# Tuning a minibinder against a bacterial DUF4440 domain-containing protein

Target sequence: MNKEQIENLTQHWINTLGTQSPEQVVNLYTDDAILIPTVSNEIRESKEAKLNYFETFLQKKPKANIIESTVTLNADGATHTGKYVFNLETDQGEKSVTCRFTFQFKQIENGEWKITHHHSSLNPEN

Starting binder sequence: SDEEFEALKERMLASDQGAFAFDMALGEYRRRNGLDPDDKEYSEADKAFLADFMQQFIPQHLNQ

Backbone model:
């Protein structure tokens, strides 16, 4: 895997938000993947906890654009760090929120690449 | 109190980050408690939860 191929994995996660299906988004993660989501107080360590988060988040009809990208390749996976800007629909109208992200990807037994860790946090300088 | 809630809400909704956090916190609270996440009116329970959330969130993330 090269940098562009790993960036495409994150872009696929972004595109999958557009399906409005929490199940399709969570299927990109391993069942035991750790999700530390933006602005939520609970770290999500189970499939059900991740589904619960995306049931709420997808109601905001999120769209995202990557604005910073760094990839580190490892023997057994890759780490993608950067920033994305979410465009969201809230009860207060359309909002734009910059977040910092880390995705950890690993290849599973069937050759598929899955998310094993995902941290997303608010950017201190909007 | 209602005055405190409205003052905290005004501070939260002044930024896109705060508006997002407000919406997510309420939506998650309501889903977790079997409530309608799309209800346009805040119950007393909604307000109590949100006030507590906003009092913690504002100094950690919206401190100018």
């Amino acid at each position: 895997m090269n940098k562009e191929q790993i960036e495409n994995l994150t872009q696929h996660w972004i595109n999958t938000l557009g399906t409005q299906s929490p199940e399709q988004v969570v299927n990109l993660y391993t069942d035991d993947a750790i999700l530390i989501p933006t602005v939520s107080n609970e770290i999500r360590e189970s499939k059900e906890a991740k589904l619960n988060y995306f049931e709420t988040f997808l109601q905001k009809k999120p769209k995202a654009n990557i604005i910073e990208s760094t990839v580190t390749l490892n023997a057994d996976g890759a780490t993608h760090t950067g920033k994305y800007v979410f465009n969201l629909e809230t009860d207060q109208g359309e909002k734009s929120v910059t977040c910092r992200f880390t995705f950890q990807f690993k290849q599973i037994e069937n050759g598929e690449w899955k998310i094993t860790h995902h941290h997303s946090s608010l950017n201190p300088e909007n | 109190s209602d005055e405190e809630f409205e003052a905290l809400k005004e501070r939260m909704l002044a930024s896109d980050q705060g508006a997002f956090a407000f919406d997510m916190a309420l939506g998650e609270y309501r889903r977790r408690n079997g409530l309608d996440p799309d209800d346009k009116e805040y119950s007393e329970a909604d307000k109590a939860f949100l006030a507590d959330f906003m009092q913690q969130f504002i100094p950690q993330h919206l401190n100018q």

The target is a bacterial DUF4440 domain-containing protein, and the binder is a 64-residue helical minibinder. The site combines hydrophobic target residues, including V39, Y53, F57, L88, V97 and L122, with charged ones such as R44, K60, D91 and K95. The binder meets it mainly through helix 2.

All structures and binding effects described here are predicted by computation, and none has been measured. Each variant is built from, and compared with, the best design so far, called the parent.

## D16S and F57E

With D16S and F57E, predicted affinity decreases sharply. In the parent, D16 on helix 2 forms a salt bridge with target K95 and a hydrogen bond to the backbone of target S96, while binder F57 on helix 3 rests against target L122. The variant cannot be placed reliably. Losing the charge pair or putting a carboxylate beside a leucine could each be responsible, and neither mutation is kept.

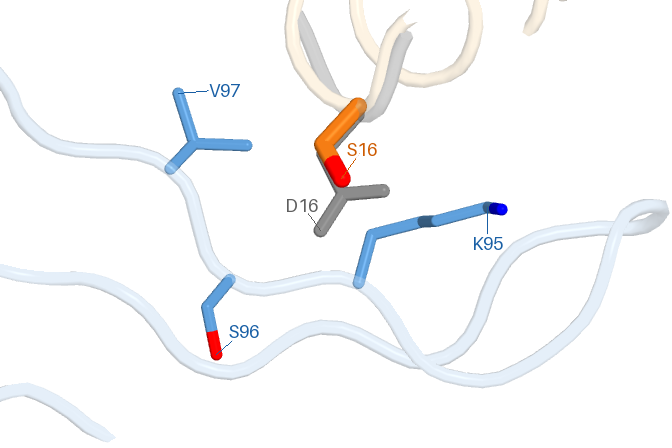
D16S near target K95, S96 and V97, with the old side chain in gray, the new one in orange and target residues in blue. Throughout, dashed lines are the polar contacts of just the one model drawn; the description keeps to bonds found in a majority of the models.

## E3P and D23E

Together, E3P and D23E improve the modelled interface, and this variant becomes the parent. Position 3, in helix 1, has no lasting target contact before or after. On helix 2, E23 retains the aspartate's salt bridge to target K60, contact with T90 and hydrogen bond to the D91 backbone. It also packs against target D91 despite their like charges, while binder M24 loses touch with K60. The extra methylene may give a better reach, though the two mutations are not tested separately.

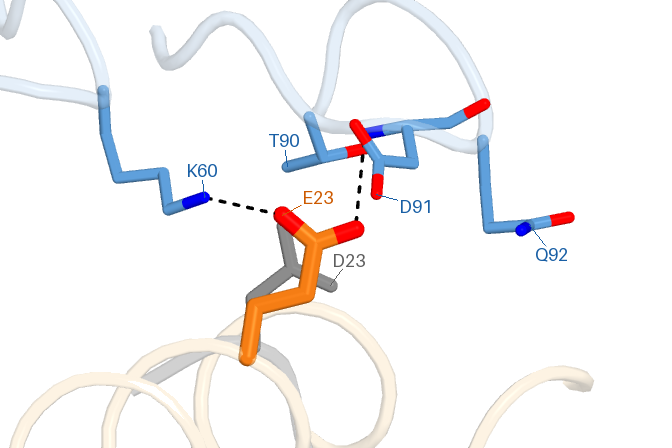
D23E with target K60, T90, D91 and Q92.

## E28P

E28P is computed to be strongly unfavorable and is dropped. E28, on helix 2, makes a hydrogen bond to target S40 and a salt bridge with R44. Proline loses both, stays against target T56 and probably distorts the helix. New contacts, including a backbone hydrogen bond to target N52 and a salt bridge from binder R31 to target E55, do not compensate.

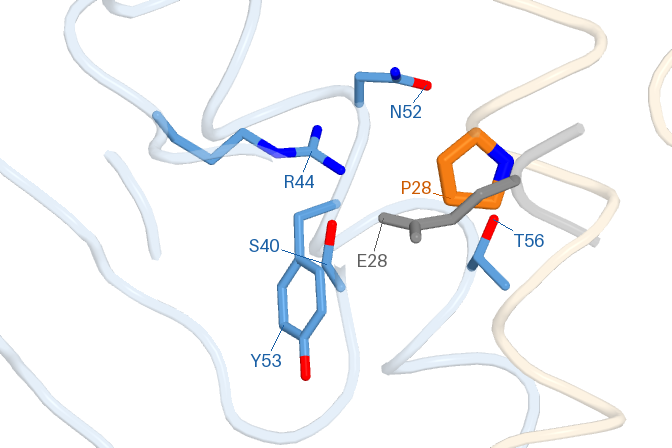
E28P with target S40, R44, N52 and T56.

## E28S

The E28S variant is predicted to bind worse, so the parent stays. Serine only grazes target R44, N52 and T56, and binder A19 loses contact with target K95. Because serine lacks proline's backbone constraint, this result suggests that the glutamate's reach and charge matter in themselves.

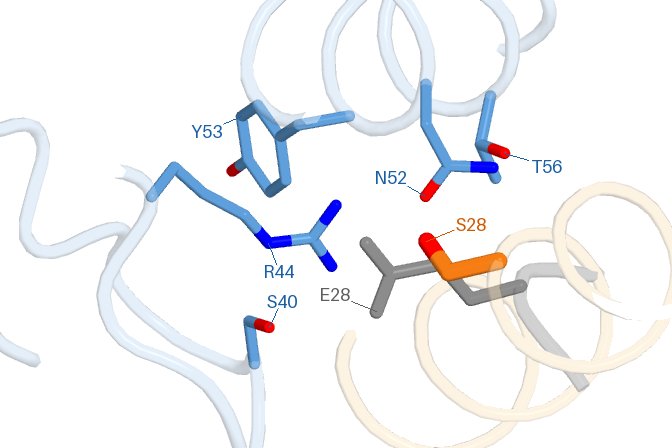
E28S with target S40, R44, N52 and T56.

## M24V

M24V makes the modelled interface deteriorate severely and is discarded. From the middle of helix 2, M24 nestles against target V39, Y53, T56 and F57. With valine, no dependable binding arrangement emerges. A short, beta-branched side chain probably cannot fill this largely hydrophobic space, and it also suits a helix less well.

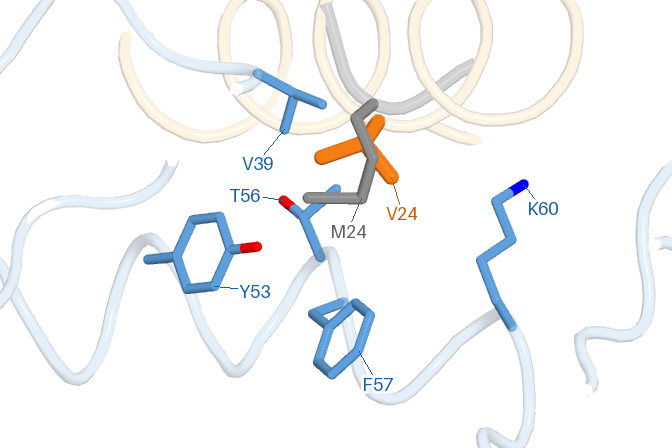
M24V with target V39, Y53, T56 and F57.

## D16P and R32K

Predicted affinity increases with D16P and R32K, and both are carried forward. P16 still touches target K95 but gives up the salt bridge and the hydrogen bond to target S96, and binder A19 loses its K95 contact. Proline is often well tolerated near the start of a helix, as here, and may steady it. At the other end of helix 2, K32 gains a salt bridge with target E42 while remaining near the like-charged R44. Either mutation could account for the gain.

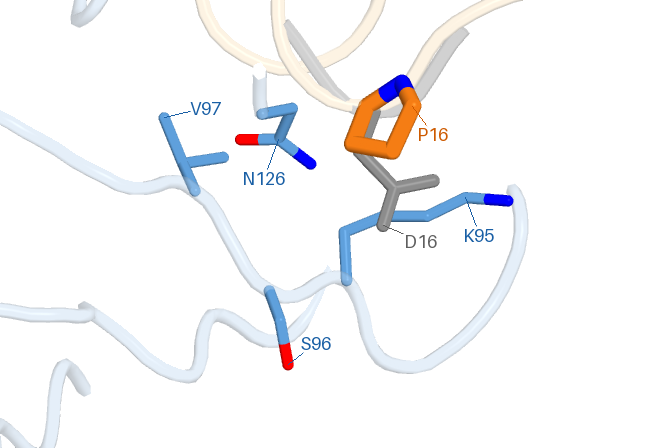
D16P with target K95, S96, V97 and N126.

## A19V

A19V is predicted to be helpful and joins the parent. The alanine, on helix 2, has no consistent target contact at this stage, whereas valine lies against target T90, Q92 and K95. Its additional methyl groups appear to fill a gap, a reminder that polar residues also offer carbon surfaces for packing.

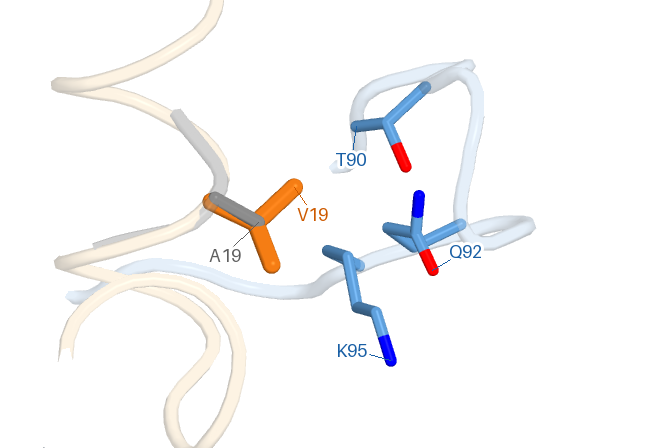
A19V with target T90, Q92 and K95.

## Q17W and E23N

Combining Q17W with E23N is computed to be highly unfavorable, and the parent stands. Q17, early in helix 2, touches target L122 and N126, while E23 pairs with target K60. The variant has no trustworthy placement. Tryptophan may be too bulky, and asparagine lacks the glutamate's charge and length, but their effects cannot be separated.

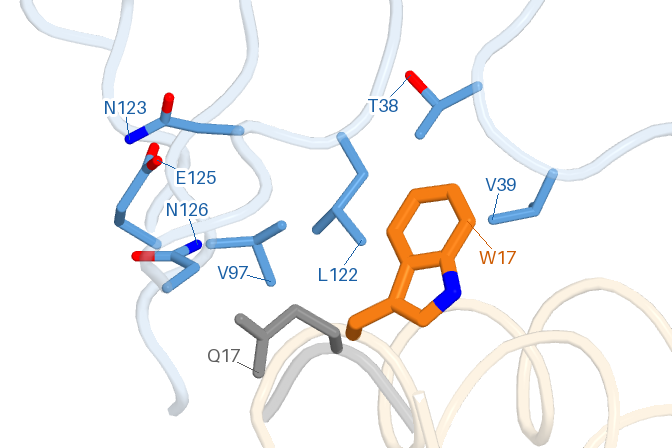
Q17W with target V39, V97, L122, N123 and N126.

## P16I and Q17T

A variant carrying P16I and Q17T is predicted to bind much worse and is set aside. I16 reaches target V97 as well as K95, but T17 keeps only target L122 and loses N126. Binder V19, F20 and F57 also part from target K95, V97 and L122, respectively. The pair seems to disturb more packing than it adds.

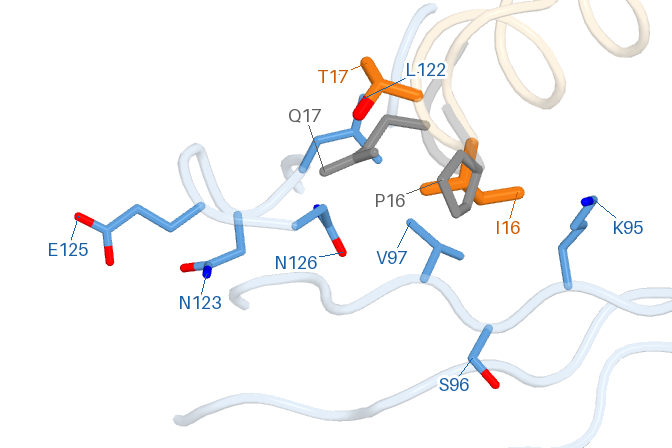
P16I and Q17T with target K95, V97, L122 and N126.

## P16R and E23K

P16R and E23K together cause a steep drop in predicted affinity and are not retained. The parent's P16 touches target K95 and its E23 pairs with target K60, but the variant finds no credible docked position. Each mutation brings a positive charge toward a target lysine, so repulsion is a plausible cause.

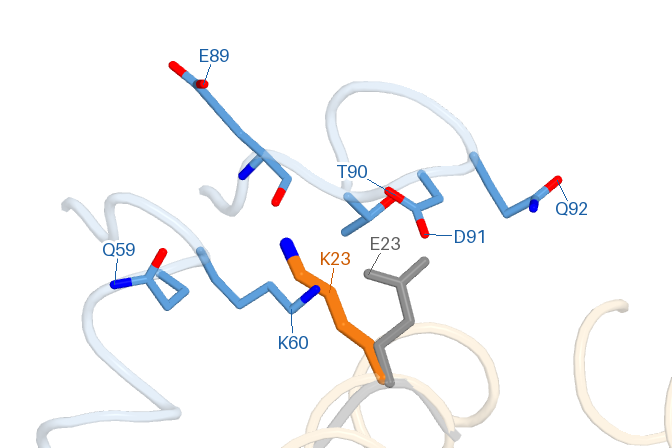
E23K, with the variant laid onto the parent's pose, near target K60, E89, T90 and D91.

## E23A

On its own, E23A is predicted to be very harmful, so glutamate stays. Alanine still touches target K60 but loses the salt bridge, the hydrogen bond to the D91 backbone and the packing against T90 and D91. A small contact with the lysine is apparently not enough.

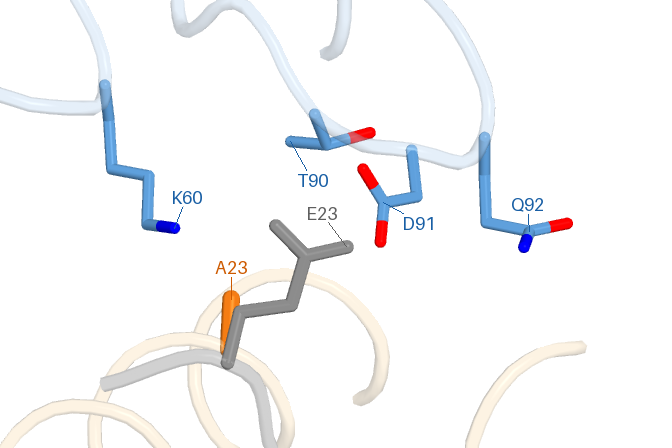
E23A with target K60, T90, D91 and Q92.

## A21S and K32P

The modelled interface deteriorates with A21S and K32P, and neither is adopted. On helix 2, S21 meets target V39 just as alanine does. K32 no longer holds a regular target contact in this parent, and P32 merely brushes target N52. The contacts do not explain the loss, though a hydroxyl beside valine or a proline late in the helix could contribute.

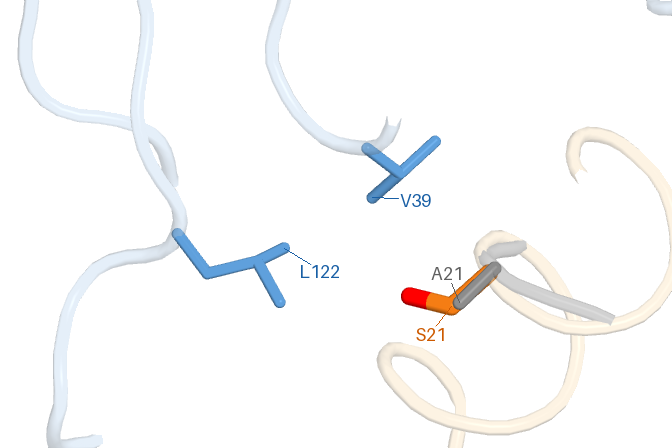
A21S with target V39 and L122.

## E23H

E23H greatly decreases predicted affinity and is rejected. The glutamate's links to target K60, T90 and D91 give way to a complex too uncertain to interpret. A mostly neutral ring is probably a poor substitute for a flexible carboxylate beside lysine.

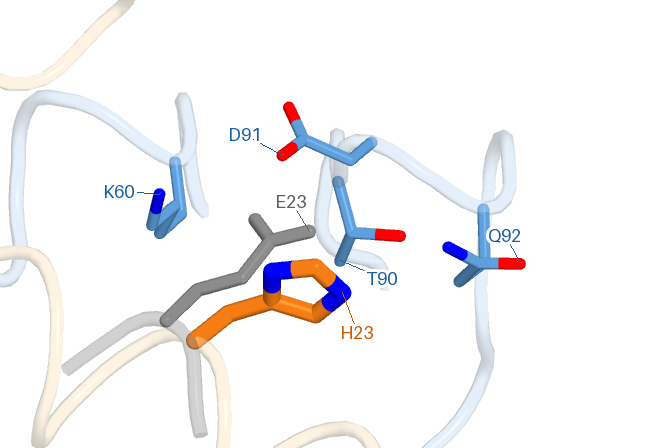
E23H with target K60, T90, D91 and Q92.

## E23Q and R31I

With E23Q and R31I, the binder is predicted to bind far worse, leaving the parent in place. Q23 preserves the packing and the bond to the target D91 backbone, but its salt bridge with K60 becomes a hydrogen bond. Late in helix 2, I31 contacts target E55 and T56 without the arginine's hydrogen bond to T56. Either polar loss may matter.

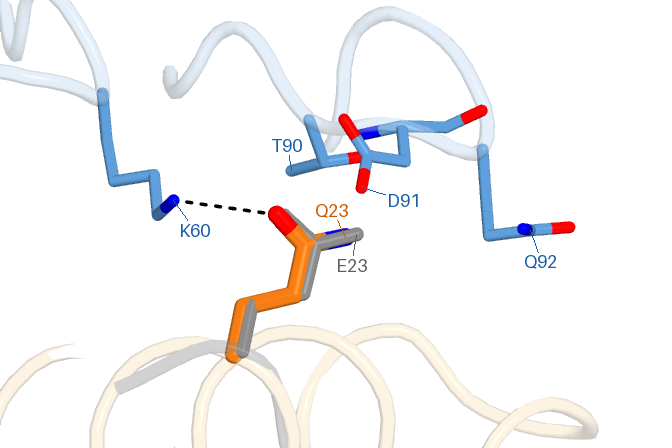
E23Q with target K60, T90, D91 and Q92.

## Q17L

Q17L is computed to be unfavorable and is not kept. Leucine stays against target L122 but loses N126. Binder H61 replaces binder F57 against L122, and binder F20 loses target T38. Glutamine may better suit this partly polar spot and the packing around it.

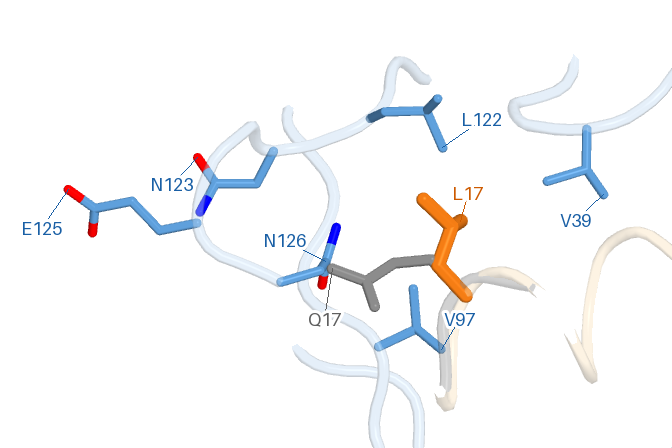
Q17L with target L122, N123, E125 and N126.

## E23L

The modelled interface deteriorates sharply with E23L, so the parent is unchanged. Leucine lies against target K60, L88 and T90 but makes neither of the glutamate's polar bonds. The binder shifts, bringing its P16 and V19 onto target V97 and its K9 into a salt bridge with target D91, while other contacts break. This suggests that E23 helps hold helix 2 in position.

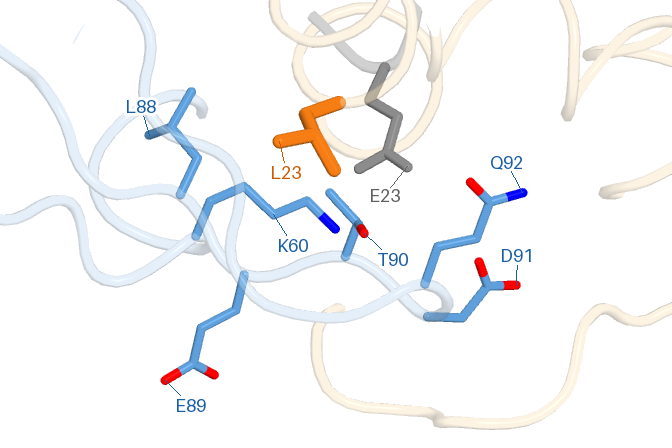
E23L with target K60, L88, T90 and D91.

## F53Y

F53Y is predicted to be harmless but offers no clear gain, so it is left out. On helix 3, F53 only skims target V39 and N41, while tyrosine forms a hydrogen bond to the V39 backbone. The cost of taking its hydroxyl out of water may cancel the benefit.

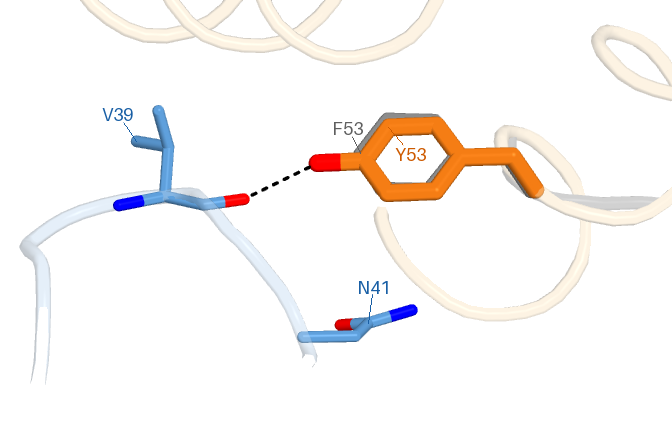
F53Y with target V39 and N41.

## The resulting design

The best design overall carries E3P, D16P, A19V, D23E and R32K. It is predicted to bind far better than the starting binder, and its interface is modelled with confidence.

Final binder sequence: SDPEFEALKERMLASPQGVFAFEMALGEYRRKNGLDPDDKEYSEADKAFLADFMQQFIPQHLNQ

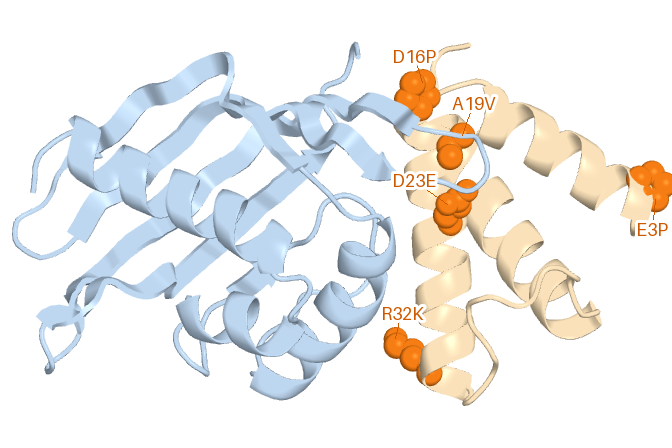
The whole final complex, with the target in pale blue, the binder in pale orange and the side chains that differ from the start as orange spheres.

## What this target wants from a binder

The predictions favor a helix with a hydrophobic center and acidic anchors. Binder F20, never varied, lies against target T38, V39, F57, L88 and V97, and nearby position 24 prefers long, flexible methionine to valine. Glutamate is favored at binder position 23, for target K60 and the D91 backbone, and at 28, for target R44 and S40.

Around this center, the models favor valine at binder position 19, against target T90, Q92 and K95, and glutamine at 17, against target L122 and N126. Binder P3, P16, A21, R31 and K32 belong to the best design, but the evidence for each comes only from paired mutations.

The predictions argue against neutral or positive residues at 23, shorter side chains at 24 or 28, and proline well inside helix 2. They also caution that an added contact need not help, especially when established ones are lost along with it.